# Mutational analysis of a minibinder against a winged helix-turn-helix regulator

The target was a winged helix-turn-helix transcriptional regulator from Cytophagales, or possibly one domain of it.

Target sequence: MVGQTATRFSACLLFSANALARATTAIGDAAFSRFGLSYSHAYLLSEVAVMPGATPSYLSQQLYLTPSTVTRLIEKLEQKGLVTRRPDGKNTLVYATEAGQALVPAITDAWQQNWDTFKGLLGDEEALKLTERVFKAADALSGKP

Starting minibinder (63 residues): SWEEILKKLEELLEEGKRKGILVLIGQAEWFIRLIKIMLKYGRPEEYKERVRKHAEKLIKEAQ

Modelled complex:
């Protein structure tokens, strides 16, 4: 036995994709828990840190998240003092605060640890191939060109 | 120097694009964007030291 529990559902793409999402999310959230952040909050903060004045629409597109989810993530980060929102006409511009910027090197550290964890569990080459295949599939299934 | 690090990262980005390696592209783009913003706004030396360490790790591992 290869140390795996067999299930008839493993042949189902929907089942396996959700199992993968739960497993990778658990690893990612563990890496960011010391900051009081989920991986999604960390990703949003990091993007704002390198794109000052990002709009929620831009963030939604970059993170593959709905506008309502992006709004909730921004609200949580603002509540923690890590980002601010400033109106600019019809747009809302999002900026990392000094406190938010200060977390960015540690967030980068957590990303590298996550990647090292995935490589250790899957193998270097398989981690790279899986990342590409999963993203391409997600992109194709979302209806984007 | 930061200029040297950015040059090596730009070379890695082009390599990732040429070979179609999404992870290399994403990692290189992250550090290029982060370093440019960091130098534009001026960050504490501790911040810069951590960023340098991570960028140099990527450059070393990508060979």
């Amino acid at each position: 036995m290869v140390g795996q529990t067999a299930t008839r559902f493993s042949a189902c793409l929907l089942f396996s994709a959700n199992a993968l999402a739960r497993a990778t999310t658990a690893i990612g959230d563990a890496a960011f828990s010391r900051f009081g952040l989920s991986y999604s909050h960390a990703y949003l903060l990091s993007e704002v840190a390198v794109m000052p004045g990002a709009t929620p629409s831009y963030l939604s597109q970059q993170l593959y998240l709905t506008p309502s989810t992006v709004t909730r993530l921004i609200e949580k980060l603002e509540q923690k003092g890590l980002v601010t929102r400033r109106p600019d006409g019809k747009n809302t511009l999002v900026y990392a605060t000094e406190a938010g910027q200060a977390l960015v090197p540690a967030i980068t550290d957590a990303w590298q640890q996550n990647w090292d964890t995935f490589k250790g569990l899957l193998g270097d080459e398989e981690a790279l191939k899986l990342t590409e295949r999963v993203f391409k599939a997600a992109d194709a299934l979302s209806g984007k060109p | 120097s930061w200029e040297e690090i950015l040059k090596k990262l730009e070379e890695l980005l082009e390599e990732g694009k040429r070979k179609g390696i999404l992870v290399l592209i994403g990692q290189a783009e992250w550090f290029i964007r982060l370093i440019k913003i960091m130098l534009k706004y001026g960050r504490p030396e501790e911040y810069k030291e951590r960023v340098r360490k991570h960028a140099e790790k990527l450059i070393k591992e990508a060979q």

The site was largely helical. It offered nonpolar surface at target Val50, Pro52, Val104, Pro105, Trp111, Trp115 and Leu128, alongside polar Gln101, Thr108 and Gln112 and acidic Glu47, Glu98, Asp109 and Asp116. The binder faced it with helices 2 and 3 and the loop between them.

All structures and outcomes described here were computed, and none rests on a binding measurement. Each trial mutated the best design so far, called the template, and was judged against it.

## 1. Y47R + E61R

With Y47R + E61R, the design was expected to be a much weaker binder. In helix 3 of the template, Tyr47 hydrogen-bonded to target Gln101 and rested against Pro105, while binder Glu61 only grazed target Lys119. The variant could not be placed reliably on the target, and the loss could not be assigned to either mutation alone. Neither was kept.

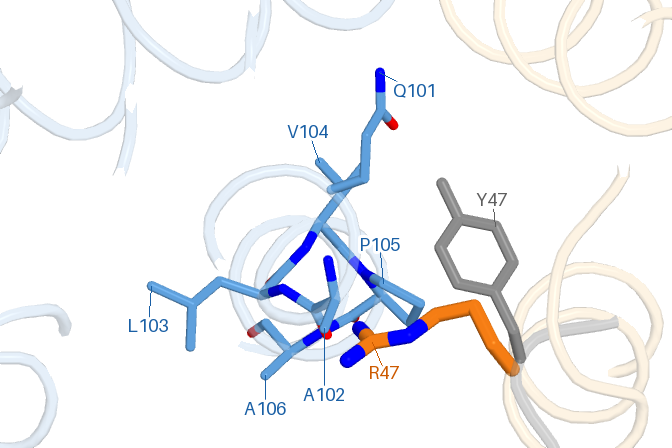
Y47R laid onto the template's pose near target Gln101 and Pro105, with the old side chain in gray, the new one in orange and target residues in blue. Here and below, any dashes link polar atoms that lie close in one sampled model; some don't hold up in repeat predictions, and the text doesn't count them.

## 2. V23N + H54A

V23N + H54A left predicted binding about the same, and the template was retained. In helix 2, Asn23 preserved valine's contacts with target Trp115 and Leu128, but not Thr131. In helix 3, Ala54 kept a backbone hydrogen bond to target Gln112 but lost histidine's other interactions with Thr108, Asp109 and Gln112. Binder Val51 gained contact with target Pro105. The histidine's side-chain hydrogen bonds thus appeared dispensable, although opposing effects may have cancelled.

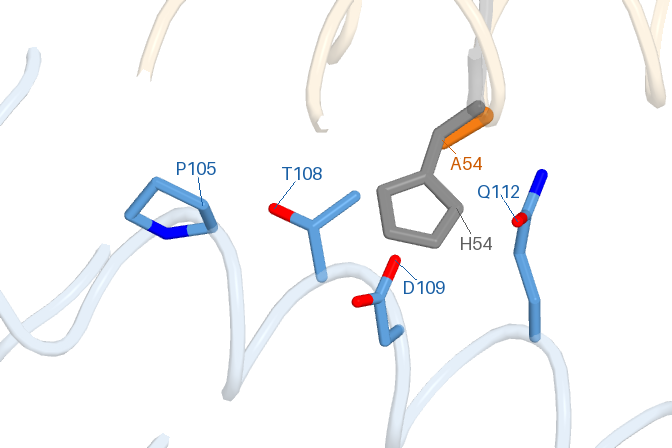
H54A beside target Thr108, Asp109 and Gln112.

## 3. R43M

The loop mutation R43M was expected to give a far weaker binder and was dropped. Binder Arg43 had lain against target Gln101 and hydrogen-bonded to it, whereas the variant had no dependable binding mode. Methionine is also long and flexible, but lacks the charged, hydrogen-bonding guanidinium group, which was probably important here.

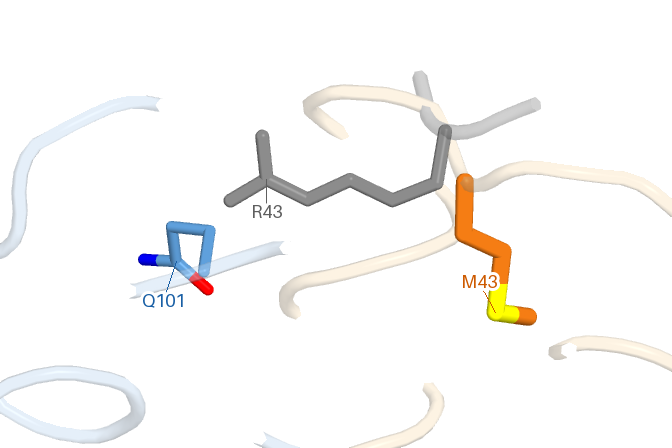
R43M next to target Gln101.

## 4. V23A

A much weaker binder was also expected from V23A. Binder Val23 had covered a patch formed by target Trp115, Leu128 and Thr131, and with alanine the complex became uncertain. Since asparagine had been tolerated, albeit together with H54A, the patch may have needed side-chain volume more than strict hydrophobicity. Valine stayed.

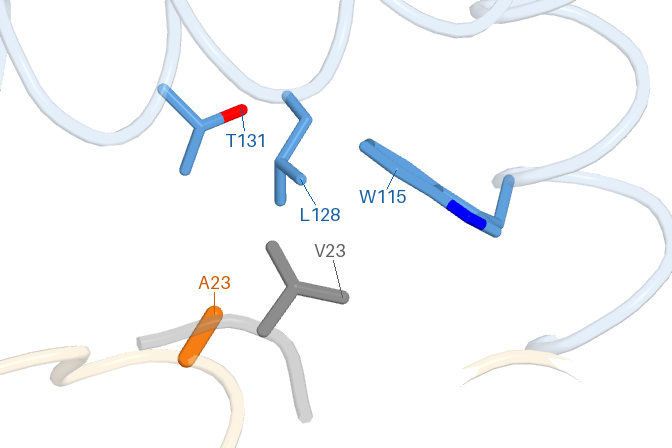
V23A facing target Trp115, Leu128 and Thr131.

## 5. R50M + H54I

The R50M + H54I variant was expected to be a stronger binder and became the template. In helix 3, Met50 gave up arginine's salt bridge to target Asp109 but still lay against Pro105 and Ala106. Binder Ile54 contacted target Thr108 and Asp109 without histidine's hydrogen bonds, and binder Val51 gained contact with target Pro105. Nonpolar side chains may have suited this stretch because they cover it without the cost of stripping water from polar groups. The separate contributions of the mutations were not resolved.

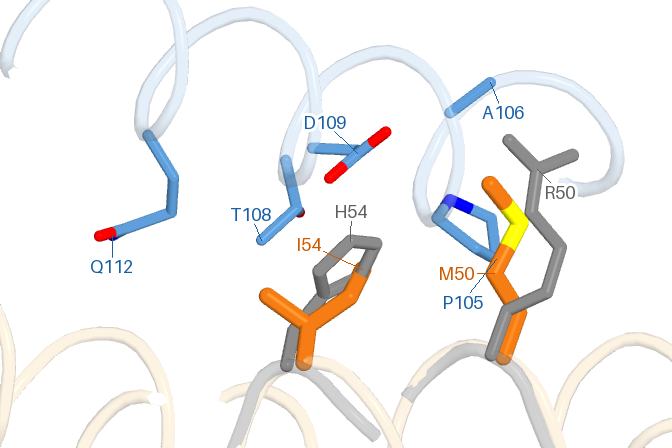
R50M + H54I along target Pro105, Ala106, Thr108, Asp109 and Gln112.

## 6. Y47V

Y47V yielded a design expected to be a much weaker binder, so it was set aside. Binder Tyr47 had spanned target Gln101 and Pro105, while the shorter valine met Ala102 and Pro105. The lost reach to Gln101 may have mattered, as may the modest helix propensity of a β-branched residue in helix 3.

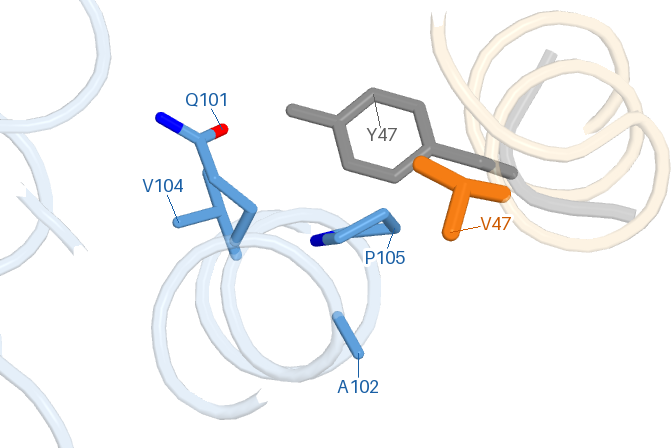
Y47V near target Gln101, Ala102 and Pro105.

## 7. W30I

After W30I, the binder was expected to be far weaker. From helix 2, Trp30 had contacted target Ser46, Val50, Val104 and Trp111 and hydrogen-bonded to Thr108. No trustworthy complex emerged for the variant. Isoleucine has neither the broad ring nor the NH donor of an indole, which suggested that hydrophobicity alone was insufficient. Tryptophan was retained.

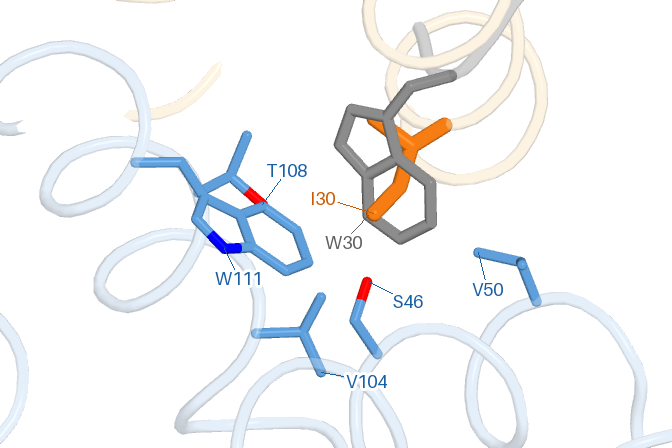
W30I among target Ser46, Val50, Val104, Thr108 and Trp111.

## 8. R43S

R43S was expected to produce a much weaker binder and was not adopted. Binder Arg43 had still been hydrogen-bonded to target Gln101, and its replacement left the binding geometry unresolved. Serine can form hydrogen bonds, but it is short and neutral. Together with R43M, this implied that neither polarity nor length was enough by itself.

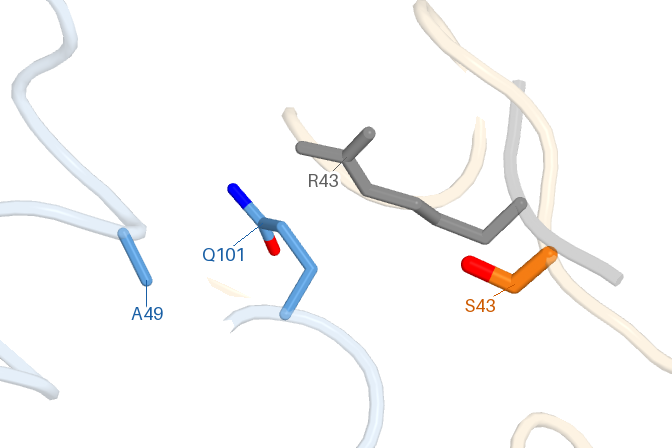
R43S with target Ala49 and Gln101.

## 9. Y47E

A stronger binder was expected from Y47E, which was carried forward. Binder Glu47 contacted target Ala102 and Pro105, where tyrosine had met Gln101 and Pro105. Valine had made the same exchange, so these contacts did not explain the gain.

Elsewhere, binder Arg43 traded its hydrogen bond to target Gln101 for a salt bridge with Glu98. Binder Leu22 and Phe31 also picked up contacts with target Phe135 and Gln112, respectively. The benefit may therefore have been indirect, arising from a small adjustment of the wider interface.

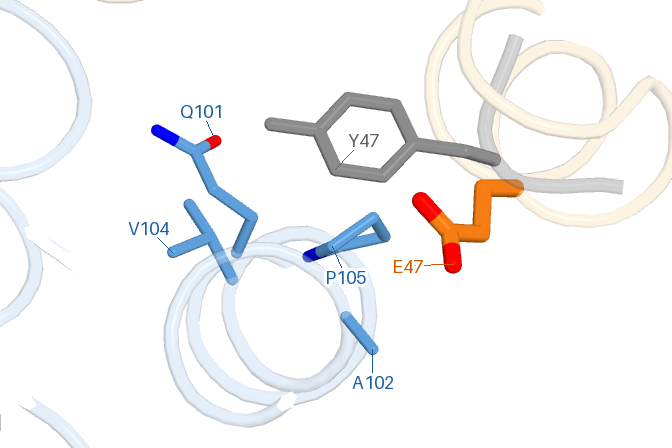
Y47E near target Gln101, Ala102 and Pro105.

## 10. R33L + M50F

Combining R33L + M50F gave a design expected to be a far weaker binder, and the template stood. In helix 2, Arg33 had formed a salt bridge with target Glu47 and leaned on Val50, while binder Met50 had covered target Pro105 and Ala106. The variant's position on the target was uncertain. Leucine cannot form the salt bridge, and a rigid phenyl ring may have fitted less well than methionine, but either mutation could have been responsible.

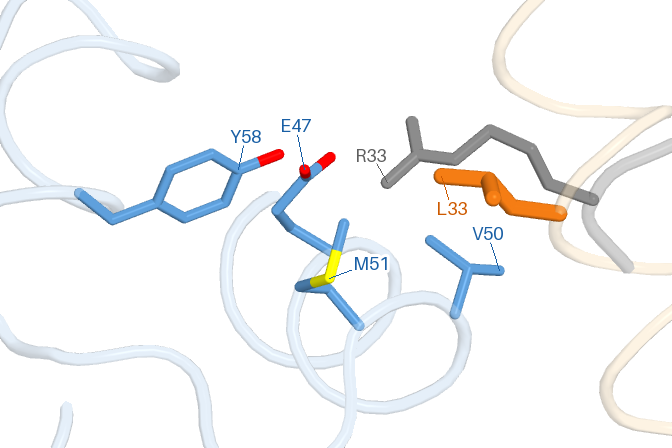
R33L with target Glu47, Val50, Met51 and Tyr58.

## 11. R33Y + E47A

The R33Y + E47A design was expected to be a much weaker binder and was discarded. Binder Tyr33 lacked arginine's salt bridge to target Glu47 and only brushed Val50. Shortening the binder's own Glu47 to alanine removed its contact with target Ala102 and left little with Pro105. Both positions thus lost contact, and this trial could not apportion the effect.

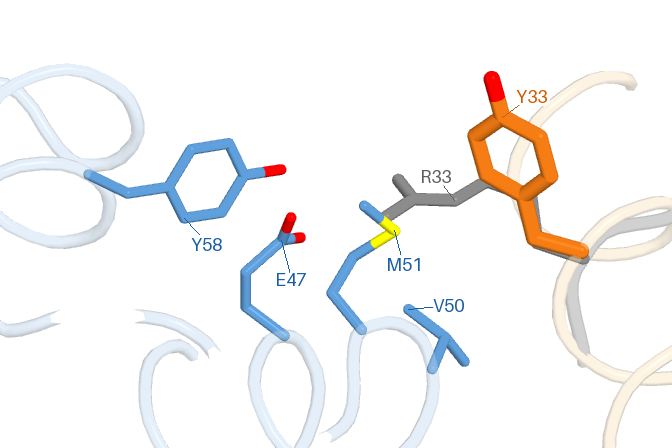
R33Y with target Glu47, Val50, Met51 and Tyr58.

## 12. L34A

L34A was expected to make the binder far weaker. Leu34, one turn from Trp30 in binder helix 2, had nestled against target Val50, Val104 and Thr108. The alanine variant gave no well-defined complex, plausibly because a methyl group could not fill the space between these residues. Leucine remained in the template.

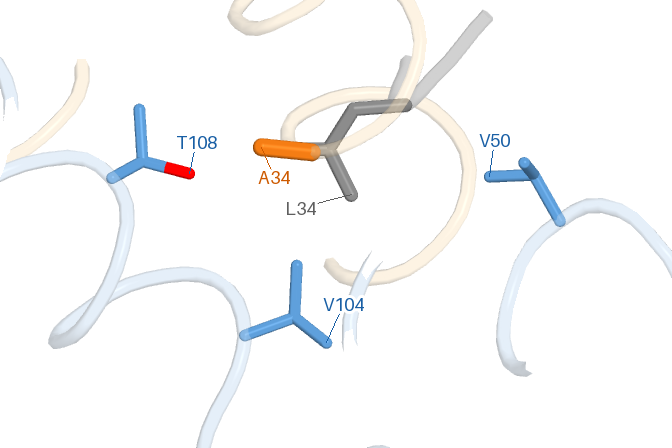
L34A opposite target Val50, Val104 and Thr108.

## 13. Y41T

With Y41T, the design was expected to be a stronger binder, and it replaced the template. Near the end of helix 2, Tyr41 had contacted target Pro52 and Gln101, whereas threonine made no persistent contact with the target. Binder Arg43, however, regained its hydrogen bond to target Gln101 while keeping the salt bridge to Glu98. Removing the bulky ring may have given the arginine room to make both.

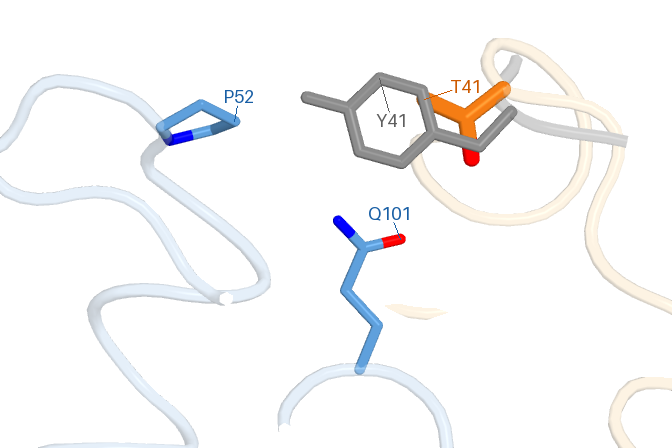
Y41T near target Pro52 and Gln101.

## 14. R43K

The R43K variant was expected to be a much weaker binder and was not kept. Binder Lys43 still touched target Gln101, but made neither the hydrogen bond to it nor the salt bridge with Glu98. Positive charge alone therefore seemed inadequate. The results for methionine, serine and lysine were all consistent with a need for arginine's reach and multiple hydrogen-bond donors.

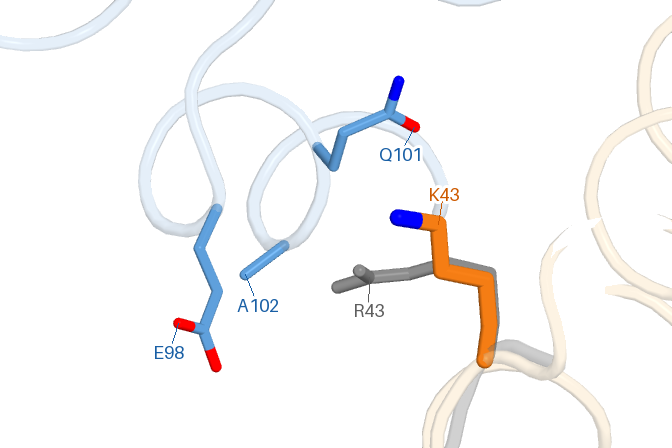
R43K beside target Glu98, Gln101 and Ala102.

## 15. L34P

A far weaker binder was expected from L34P, leaving the template unchanged. Binder Pro34 kept leucine's contact with target Val50 but lost Val104. Binder Trp30 lost contact with both valines, along with its hydrogen bond to target Thr108. New contacts, from binder Leu22 to target Lys136 and from binder Gln27 and Phe31 to target Trp111, did not compensate. Like alanine, proline offers less nonpolar bulk than leucine, and lacking a backbone NH it probably also distorted helix 2.

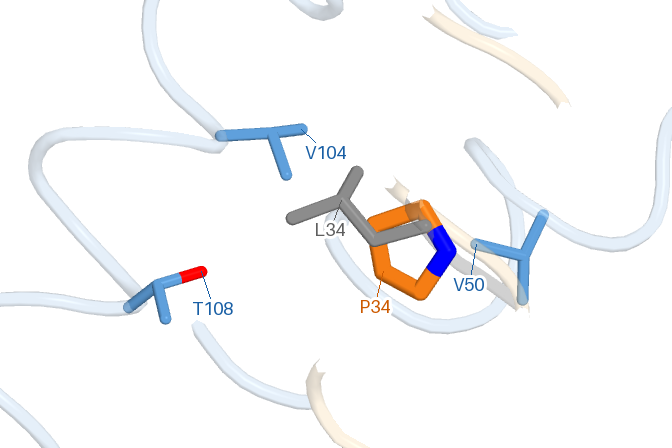
L34P opposite target Val50, Val104 and Thr108.

## 16. R33Y

On its own, R33Y was expected to give a weaker binder, so arginine was retained. Binder Tyr33 again lost the salt bridge to target Glu47 and scarcely reached Val50, suggesting that a flexible, positive side chain suited this spot. The larger loss in trial 11 hinted that E47A had carried its own cost, although the templates differed.

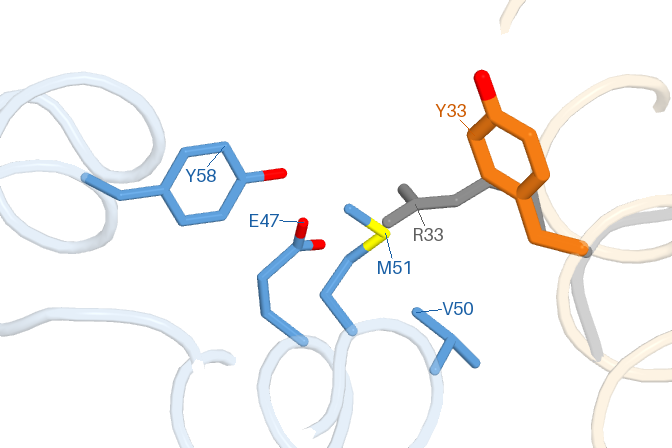
R33Y near target Glu47, Val50, Met51 and Tyr58.

## Final design

The best design came from trial 13 and carried Y41T + Y47E + R50M + H54I. It was expected to be a much stronger binder than the starting design, and its interface was modelled with confidence.

Final sequence: SWEEILKKLEELLEEGKRKGILVLIGQAEWFIRLIKIMLKTGRPEEEKEMVRKIAEKLIKEAQ

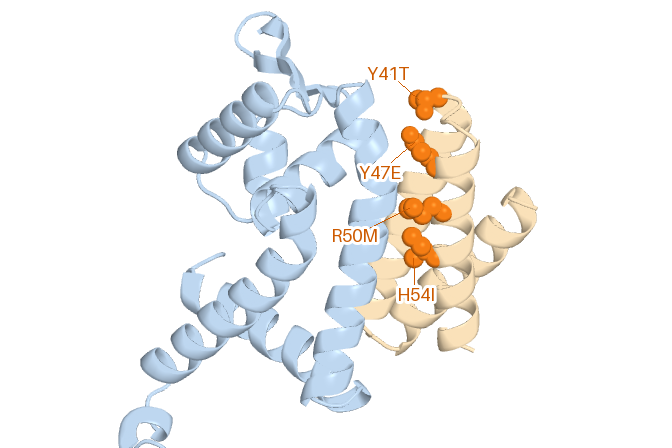
The whole final complex, with the target in pale blue, the binder in pale orange and the side chains that differ from the start as orange spheres.

## What the target wants from a binder

The predictions favored a nonpolar core on binder helix 2: Trp30 and Leu34 against target Val50 and Val104, the indole hydrogen-bonded to target Thr108, and a valine-sized residue at binder position 23 against target Trp115 and Leu128. Two arginines flanked this core, with binder Arg33 pairing with target Glu47 and binder Arg43 engaging target Glu98 and Gln101.

On binder helix 3, they favored the nonpolar pair Met50 and Ile54 along target Pro105 to Gln112. Glutamate at binder position 47 and threonine at 41 were each preferred to tyrosine, possibly through effects on Arg43. The predictions argued against shrinking binder residues 23, 30 or 34, placing proline at 34 or valine at 47, and replacing either of the two arginines, even with lysine in the case of Arg43.